The target is a MafI family immunity protein from Sphingobacterium. The site is a mostly helical surface that mixes acidic, aromatic and aliphatic side chains, and the binder is an antibody Fv. The structures and outcomes here all come from computation, and none has been checked at the bench.

Target: MDFEEVNRILFFTKKENIIINTLKSLLSNALLLGVKMECKLIVEEYIKYNEFGLAFEHIVYELGENDIRITNEFYFDLKKIADLMEINEDEYRPMLLKLIS

Starting Fv: VH: DVQLQESGPSLVKPSQTLSLTCSVTGDSPLAPTYSWIRKFPGNRLEYMGYVNYKGIARYNPSLKSRISITRDTSKNQYYLDLNSVTTEDTATYYCANHPIRYWGQGTLVTVSA VL: DIVLTQSPATLSVTPGNSVSLSCRASQSVGNNVHWYQQKSHESPRLLIKAVSTLESGIPSRFSGSGSGTDFTLSINSVETEDFGMYFCQQHKYGSTTFGGGTKLEIK

Co-folded model of the target and the binder:
Amino acid sequence: MDFEEVNRILFFTKKENIIINTLKSLLSNALLLGVKMECKLIVEEYIKYNEFGLAFEHIVYELGENDIRITNEFYFDLKKIADLMEINEDEYRPMLLKLIS
Amino acid sequence: DVQLQESGPSLVKPSQTLSLTCSVTGDSPLAPTYSWIRKFPGNRLEYMGYVNYKGIARYNPSLKSRISITRDTSKNQYYLDLNSVTTEDTATYYCANHPIRYWGQGTLVTVSA
Amino acid sequence: DIVLTQSPATLSVTPGNSVSLSCRASQSVGNNVHWYQQKSHESPRLLIKAVSTLESGIPSRFSGSGSGTDFTLSINSVETEDFGMYFCQQHKYGSTTFGGGTKLEIK
């Protein structure tokens, strides 16, 4: 394994860790905003199995389904993880934009 | 543990819709999600898509114009519809949970005039 | 758009010998690689999840390794029940693809 290959592995590990930590932080903030404990259990299961797309999707749907108000800061944090995961903003912006207060 | 069973026709004519059912029994996760996968002659596997616990589906882009994956939670059944089939859709069709761990037995569907 | 290339397409081995099966991704997929075995007339079964984690009930002669774009399934001392097809599979952020498979057959 050459130096360039080692560097690619280290970069991907950092990216994956950032995604995991940001999803956990987003979940914690969503819980404080009022999503149910069931959401926590489901998102944690998705993260455990590296289903980061499903974890993200679940948080977004629970916020929308329960009409939970979010801040601009929360939306920015969510967008940051979505960009890292290459999720198009059109997939979540229509649902979440109306929740900003 | 989860048990999955595919059912549907074994022969479909070109230009028709292939419709299959996945019947699921046993334990399920808090957010059940089920996938369809097919195996072509020559052993190539193709992931077709899933439907999640909210009824929202995501599809392999190569199939997106022709595929529908739906569910009936009261029957714990998951459905595949593939429109406008050709002989190149001849394959063994599997349902599976997501993340993929348990697979059904598979059902061979032949598309032939 | 992620392509998984498995090599060799067919691997002939005498029982008791060890083998390695390659899976190469067209772009980095991290630790989101899984391995499945499919014997004749059976459904696929999960062998290894997340590159190297052995699924419950799978013999310890199976192991997985790799990272980034290059992944390997190893079978130490192949037994007669091991012959069949082996597939790698990746799942990255809603994208799921399978490799073309390696057929493990008796020499």

Numbering runs sequentially along each chain. Binder residues are marked heavy or light, and unmarked residues belong to the target. Each candidate is built on the incumbent, the best design so far, and compared with it.

The first candidate is heavy P29K + T33Y + Y53P with light H91S. The starting Fv has no reliable pose, so the old residues have no assignable contacts. The candidate ranks better and becomes the incumbent. In CDR-H1, heavy K29 forms a salt bridge with E38, while heavy Y33 lies against Y46, L54 and H58 and hydrogen-bonds to H58. Heavy P53 rests on Y61, and light S91 hydrogen-bonds to E51. Each is a sensible chemical match, but the credit belongs to the set.

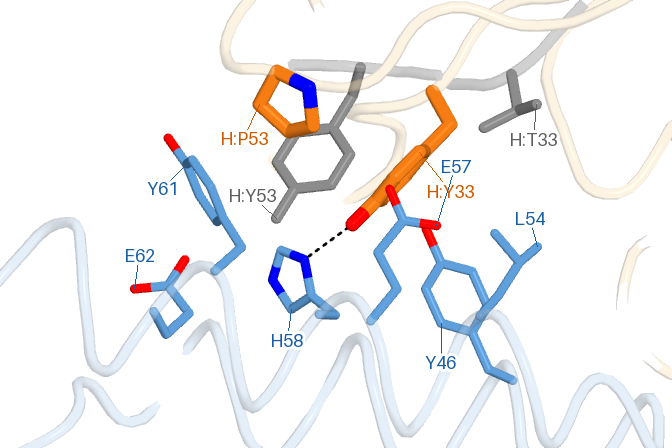
Heavy T33Y + Y53P near target Y46, L54, H58 and Y61, with old side chains gray, new ones orange and target residues blue. The close-ups each come from a single predicted structure, whose polar contacts are dashed; the text counts only contacts that most of the models share.

Next comes heavy L30I + Y33H + R58V with light S91H. Heavy L30 touches L41 and I42, heavy Y33 sits against Y46, L54 and H58, heavy R58 pairs with E91, and light S91 bonds to E51. Predicted affinity falls sharply, and the Fv can no longer be placed with confidence. Shrinking the ring and removing a salt bridge could both contribute.

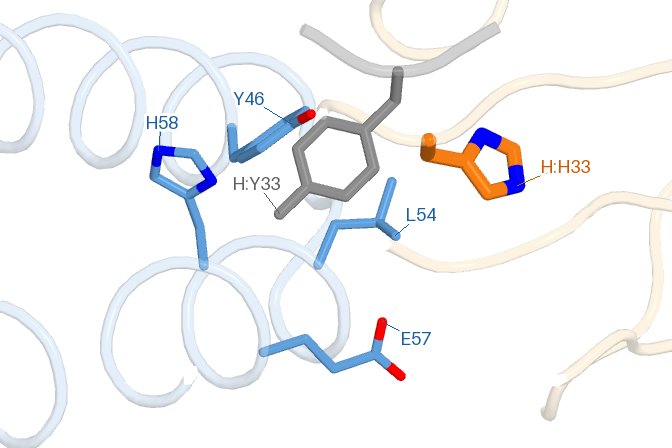
Heavy Y33H beside target Y46, L54, E57 and H58.

Heavy L30I + Y50W alters the leucine on L41 and I42 and a CDR-H2 tyrosine that contacts L54 and hydrogen-bonds to E57. The pair is computed to be strongly unfavorable, with no dependable pose. Both swaps look conservative, yet isoleucine branches closer to the backbone, and tryptophan is bulkier and lacks the hydroxyl. Either might spoil a close fit.

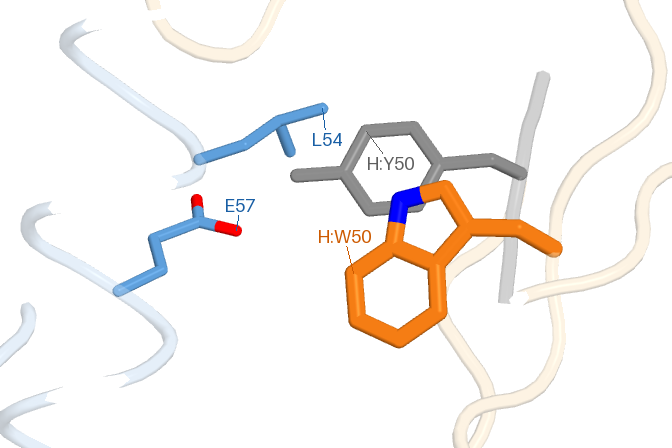
Heavy Y50W with target L54 and E57.

Heavy Y33R + Y50E with light A50E + Y93D introduces charges across the site. The heavy tyrosines share L54, light A50 touches Y49 and N50, and light Y93 lies on F52 and M85. The candidate ranks far worse and has no convincing placement. Charged groups probably substitute poorly for these packing surfaces, and heavy E50 would face the like charge of E57.

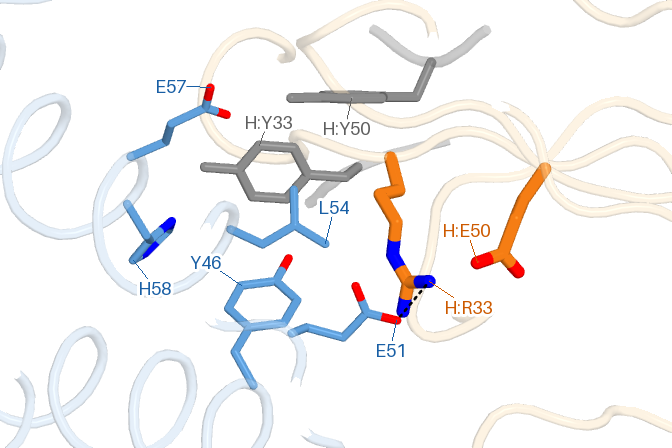
Heavy Y33R + Y50E among target Y46, E51, L54, E57 and H58.

Heavy Y33N with light S28N changes the ring on Y46, L54 and H58 and a serine touching F12. This is expected to reduce affinity. Heavy N33 hydrogen-bonds to Y46 but gives up the ring's packing, while light N28 still touches F12. Heavy R101 gains a salt bridge with E45, and heavy Y50 stops packing against E57. The new polar contacts apparently do not repay the lost surface.

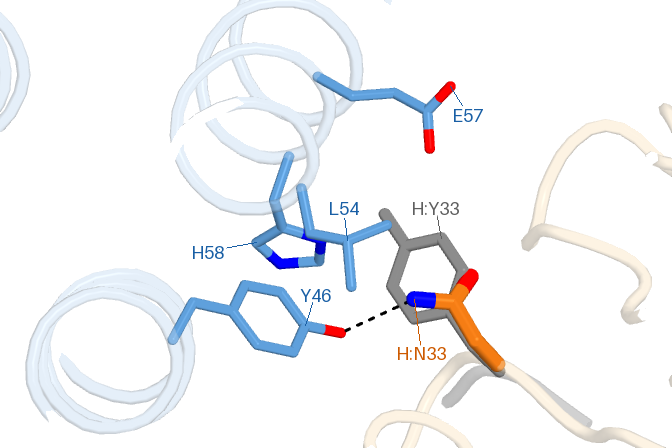
Heavy Y33N near target Y46, L54, E57 and H58.

In heavy P99T with light S91F, the outgoing CDR-H3 proline nestles against Y46, E51 and L54, and the serine bonds to E51. The combination is predicted to be deleterious. Heavy T99 keeps only Y46, and light F91 touches N50 but cannot supply the hydrogen bond. Both positions let go of E51, a plausible source of the cost.

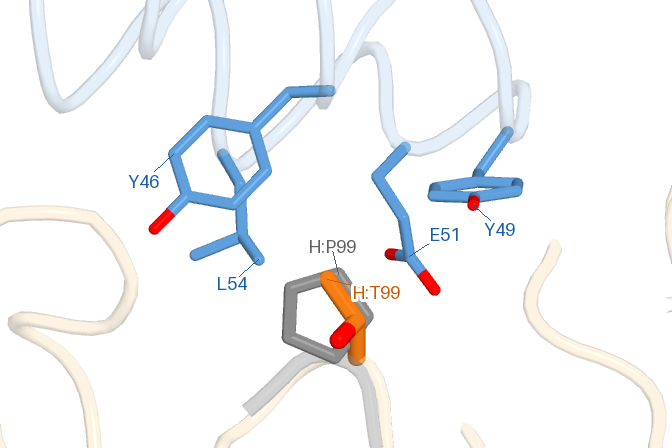
Heavy P99T with target Y46, Y49, E51 and L54.

Heavy P32S + Y50W with light S91D + Y93W involves the proline on I42, the heavy tyrosine on L54 and E57, the serine on E51 and the light tyrosine on F52 and M85. Predicted affinity drops steeply, and the pose becomes uncertain. An aspartate beside E51 invites repulsion, though the larger rings or the missing proline may matter as much.

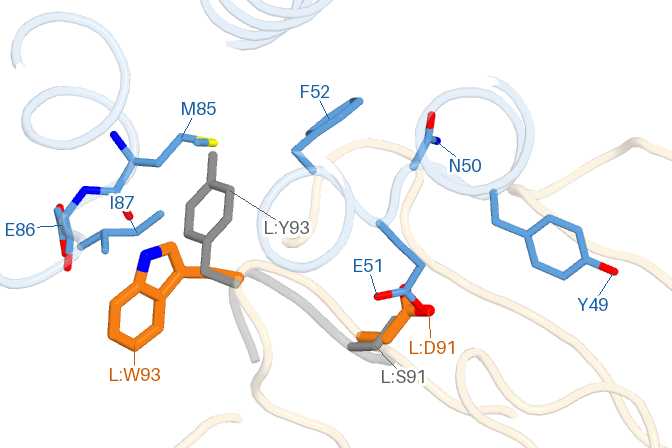
Light Y93W + S91D, overlaid on the incumbent's pose, near target N50, E51, F52 and M85.

Heavy K29P + Y33T + P53V with light T96D restores the starting residues at heavy 29 and 33. The outgoing heavy side chains touch E38, the patch around L54, and Y61, respectively, while light T96 has no steady partner. This ranks far worse, with no trustworthy pose. That fits the idea that the first candidate's heavy swaps help seat the Fv, although the light swap confounds the comparison.

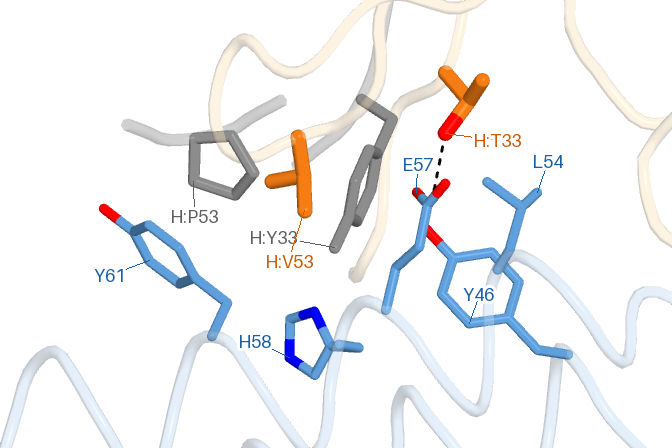
Heavy Y33T + P53V near target Y46, L54, H58 and Y61.

Heavy Y33K with light K49S replaces the ring on Y46, L54 and H58 and a framework lysine lying against target Y49. The result is computed to be highly unfavorable, and the binding mode is unresolved. Lysine presumably cannot imitate a flat ring, and serine may be too short to reach Y49.

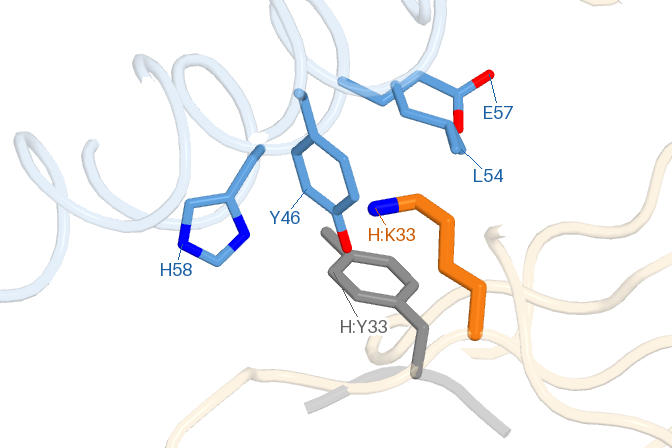
Heavy Y33K beside target Y46, L54, E57 and H58.

Heavy Y33E with light N32E exchanges that same ring and an asparagine touching N50. These swaps are expected to reduce affinity greatly, and no reliable pose emerges. Besides sacrificing packing, they bring carboxylates toward a surface that already carries E51 and E57.

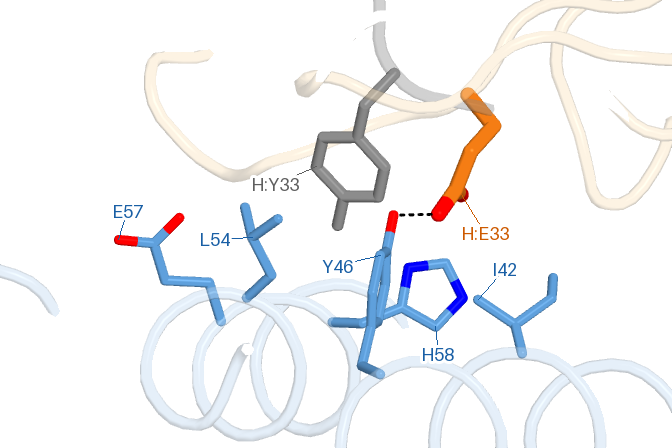
Heavy Y33E with target I42, Y46, L54, E57 and H58.

Heavy R58Y with light S28D alters the arginine paired with E91 and the serine on F12. The candidate ranks worse, and its placement is uncertain. Losing the charge pair is a reasonable explanation, but the added aspartate may share the blame.

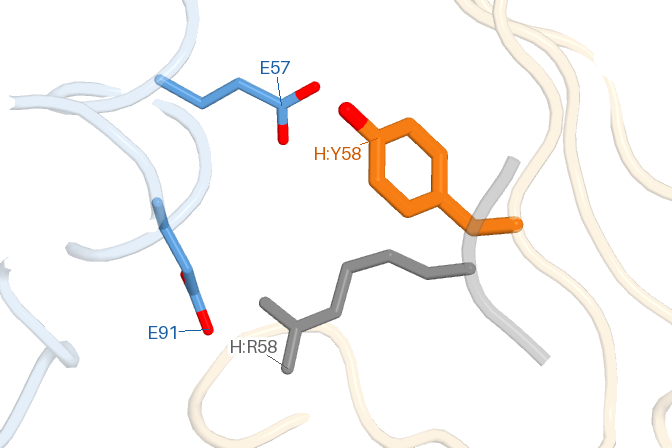
Heavy R58Y near target E57 and E91.

Light N31S + G94R changes an asparagine that hydrogen-bonds to E16 and N50 and a CDR-L3 glycine with no stable contact. Predicted affinity rises sharply, and this becomes the incumbent. Light S31 keeps the backbone hydrogen bonds to both partners but loses the additional bond to E16. Light R94 lies along G53, L54 and I87 and forms salt bridges with E57 and E91. Heavy P32 also picks up H58, and light N32 bonds to E51. The arginine is the likelier driver, since its stem covers nonpolar surface while its tip meets acids, but it is not tested alone.

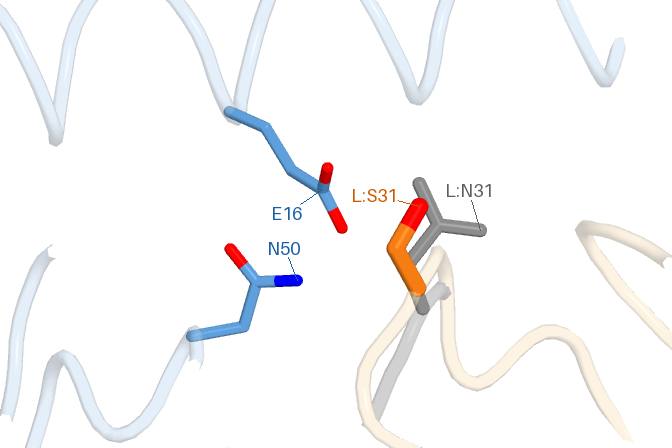
Light N31S with target E16 and N50.

Heavy L30Q + P32K + P99Y with light S31A follows. Heavy L30 now covers E38, L41 and I42, heavy P32 meets I42 and H58, heavy P99 sits on Y46, E51 and L54, and light S31 bonds to E16 and N50. The set is predicted to be deleterious. Heavy Q30 only grazes I42 and E45, heavy K32 finds no lasting partner, and light A31 keeps just its backbone bond to N50. Heavy Y99 gains E45 and Y49 but leaves L54. Polar side chains seem ill suited to the patch around I42, even though heavy A31 now touches it.

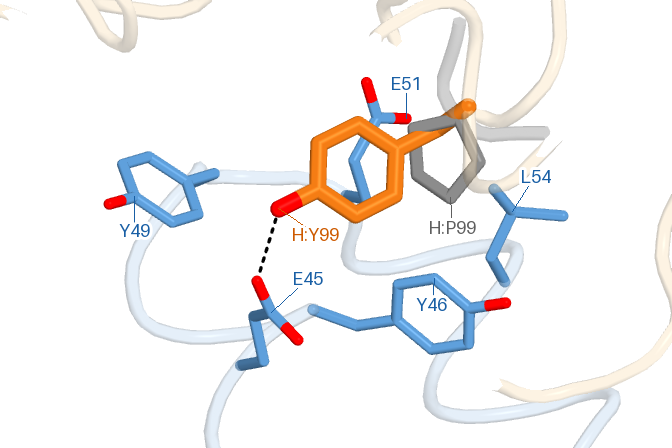
Heavy P99Y among target E45, Y46, Y49, E51 and L54.

Heavy R58Y with light R94Y replaces the arginines that share E91, the light one also pairing with E57. This ranks far worse. Heavy Y58 merely brushes those glutamates, light Y94 hardly reaches E91, and light K49 ends up near the like charge of K48. Leaving the acidic pair without these positive partners is the probable cost.

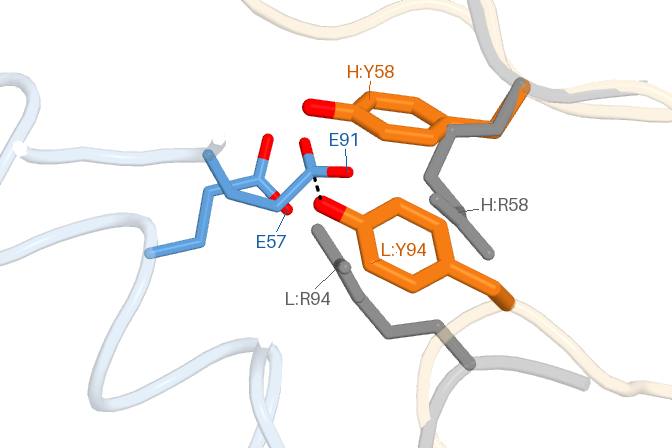
Light R94Y with heavy R58Y near target E57 and E91, with the incumbent overlaid on the new pose.

Light K92N + R94Y changes a lysine that skims F12 and the arginine between E57 and E91, leaving heavy R58 in place. Predicted affinity falls. Light N92 has no steady contact, while light Y94 packs against I87 and E91 and hydrogen-bonds to E91 and the N88 backbone. Heavy N52 loses its bond to E57, and heavy Y50 slips off L54. Even a well-engaged tyrosine appears unable to replace the charge. The drop is milder than with heavy R58Y, consistent with a role for that arginine too.

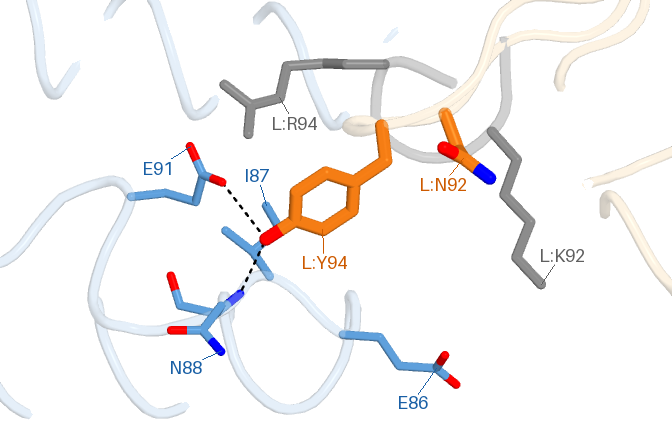
Light R94Y + K92N near target E86, I87, N88 and E91, with the incumbent overlaid on the new pose.

Heavy A31L + K54S changes an alanine without a steady contact and a lysine resting on Y61. The pair is computed to be favorable and becomes the incumbent. Heavy L31 still has no regular partner, and heavy S54 stays on Y61. Light S28 loses F12, and light N32 loses its bond to E51. The contacts do not explain the gain.

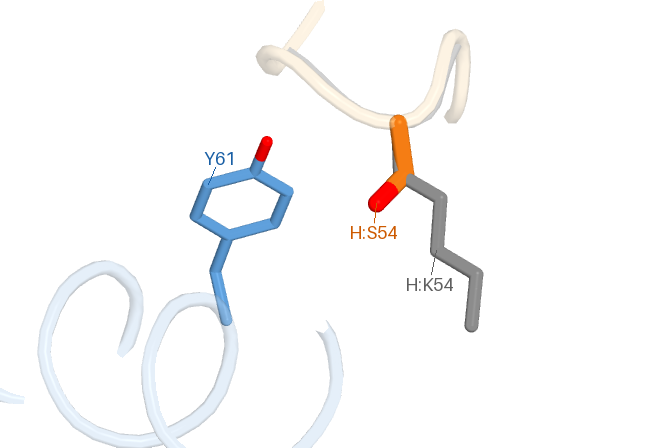
Heavy K54S beside target Y61.

This incumbent is the best design of the run, ranking far better than the start and with a confidently modelled interface. It carries heavy P29K + A31L + T33Y + Y53P + K54S and light N31S + H91S + G94R.

Final Fv: VH: DVQLQESGPSLVKPSQTLSLTCSVTGDSKLLPYYSWIRKFPGNRLEYMGYVNPSGIARYNPSLKSRISITRDTSKNQYYLDLNSVTTEDTATYYCANHPIRYWGQGTLVTVSA VL: DIVLTQSPATLSVTPGNSVSLSCRASQSVGSNVHWYQQKSHESPRLLIKAVSTLESGIPSRFSGSGSGTDFTLSINSVETEDFGMYFCQQSKYRSTTFGGGTKLEIK

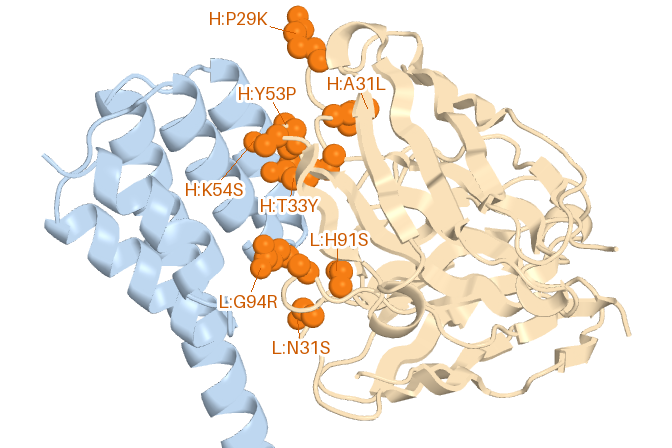
The final complex, with the target pale blue, the binder pale orange and side chains that differ from the start as orange spheres.

The predictions favor a binder that covers Y46, L54 and H58 closely and offers positive charge to E57 and E91. That means tyrosine at heavy 33 and proline at heavy 99 for the packing, and arginines at light 94 and heavy 58 for the acids, with heavy Y50 and N52 hydrogen-bonding to E57. Around this core they favor nonpolar heavy L30 and P32 on I42, heavy K29 against E38, compact heavy P53 and S54 on Y61, a small hydrogen-bond donor at light 91 for E51, light K49 and A50 on Y49, and light Y93 on M85.

They disfavor candidates that lose the heavy 33 tyrosine, put tryptophan at heavy 50, trade away the arginines, add acids near the target's glutamates or set polar side chains against I42. Because the swaps come in groups, the preference at any single position remains an inference.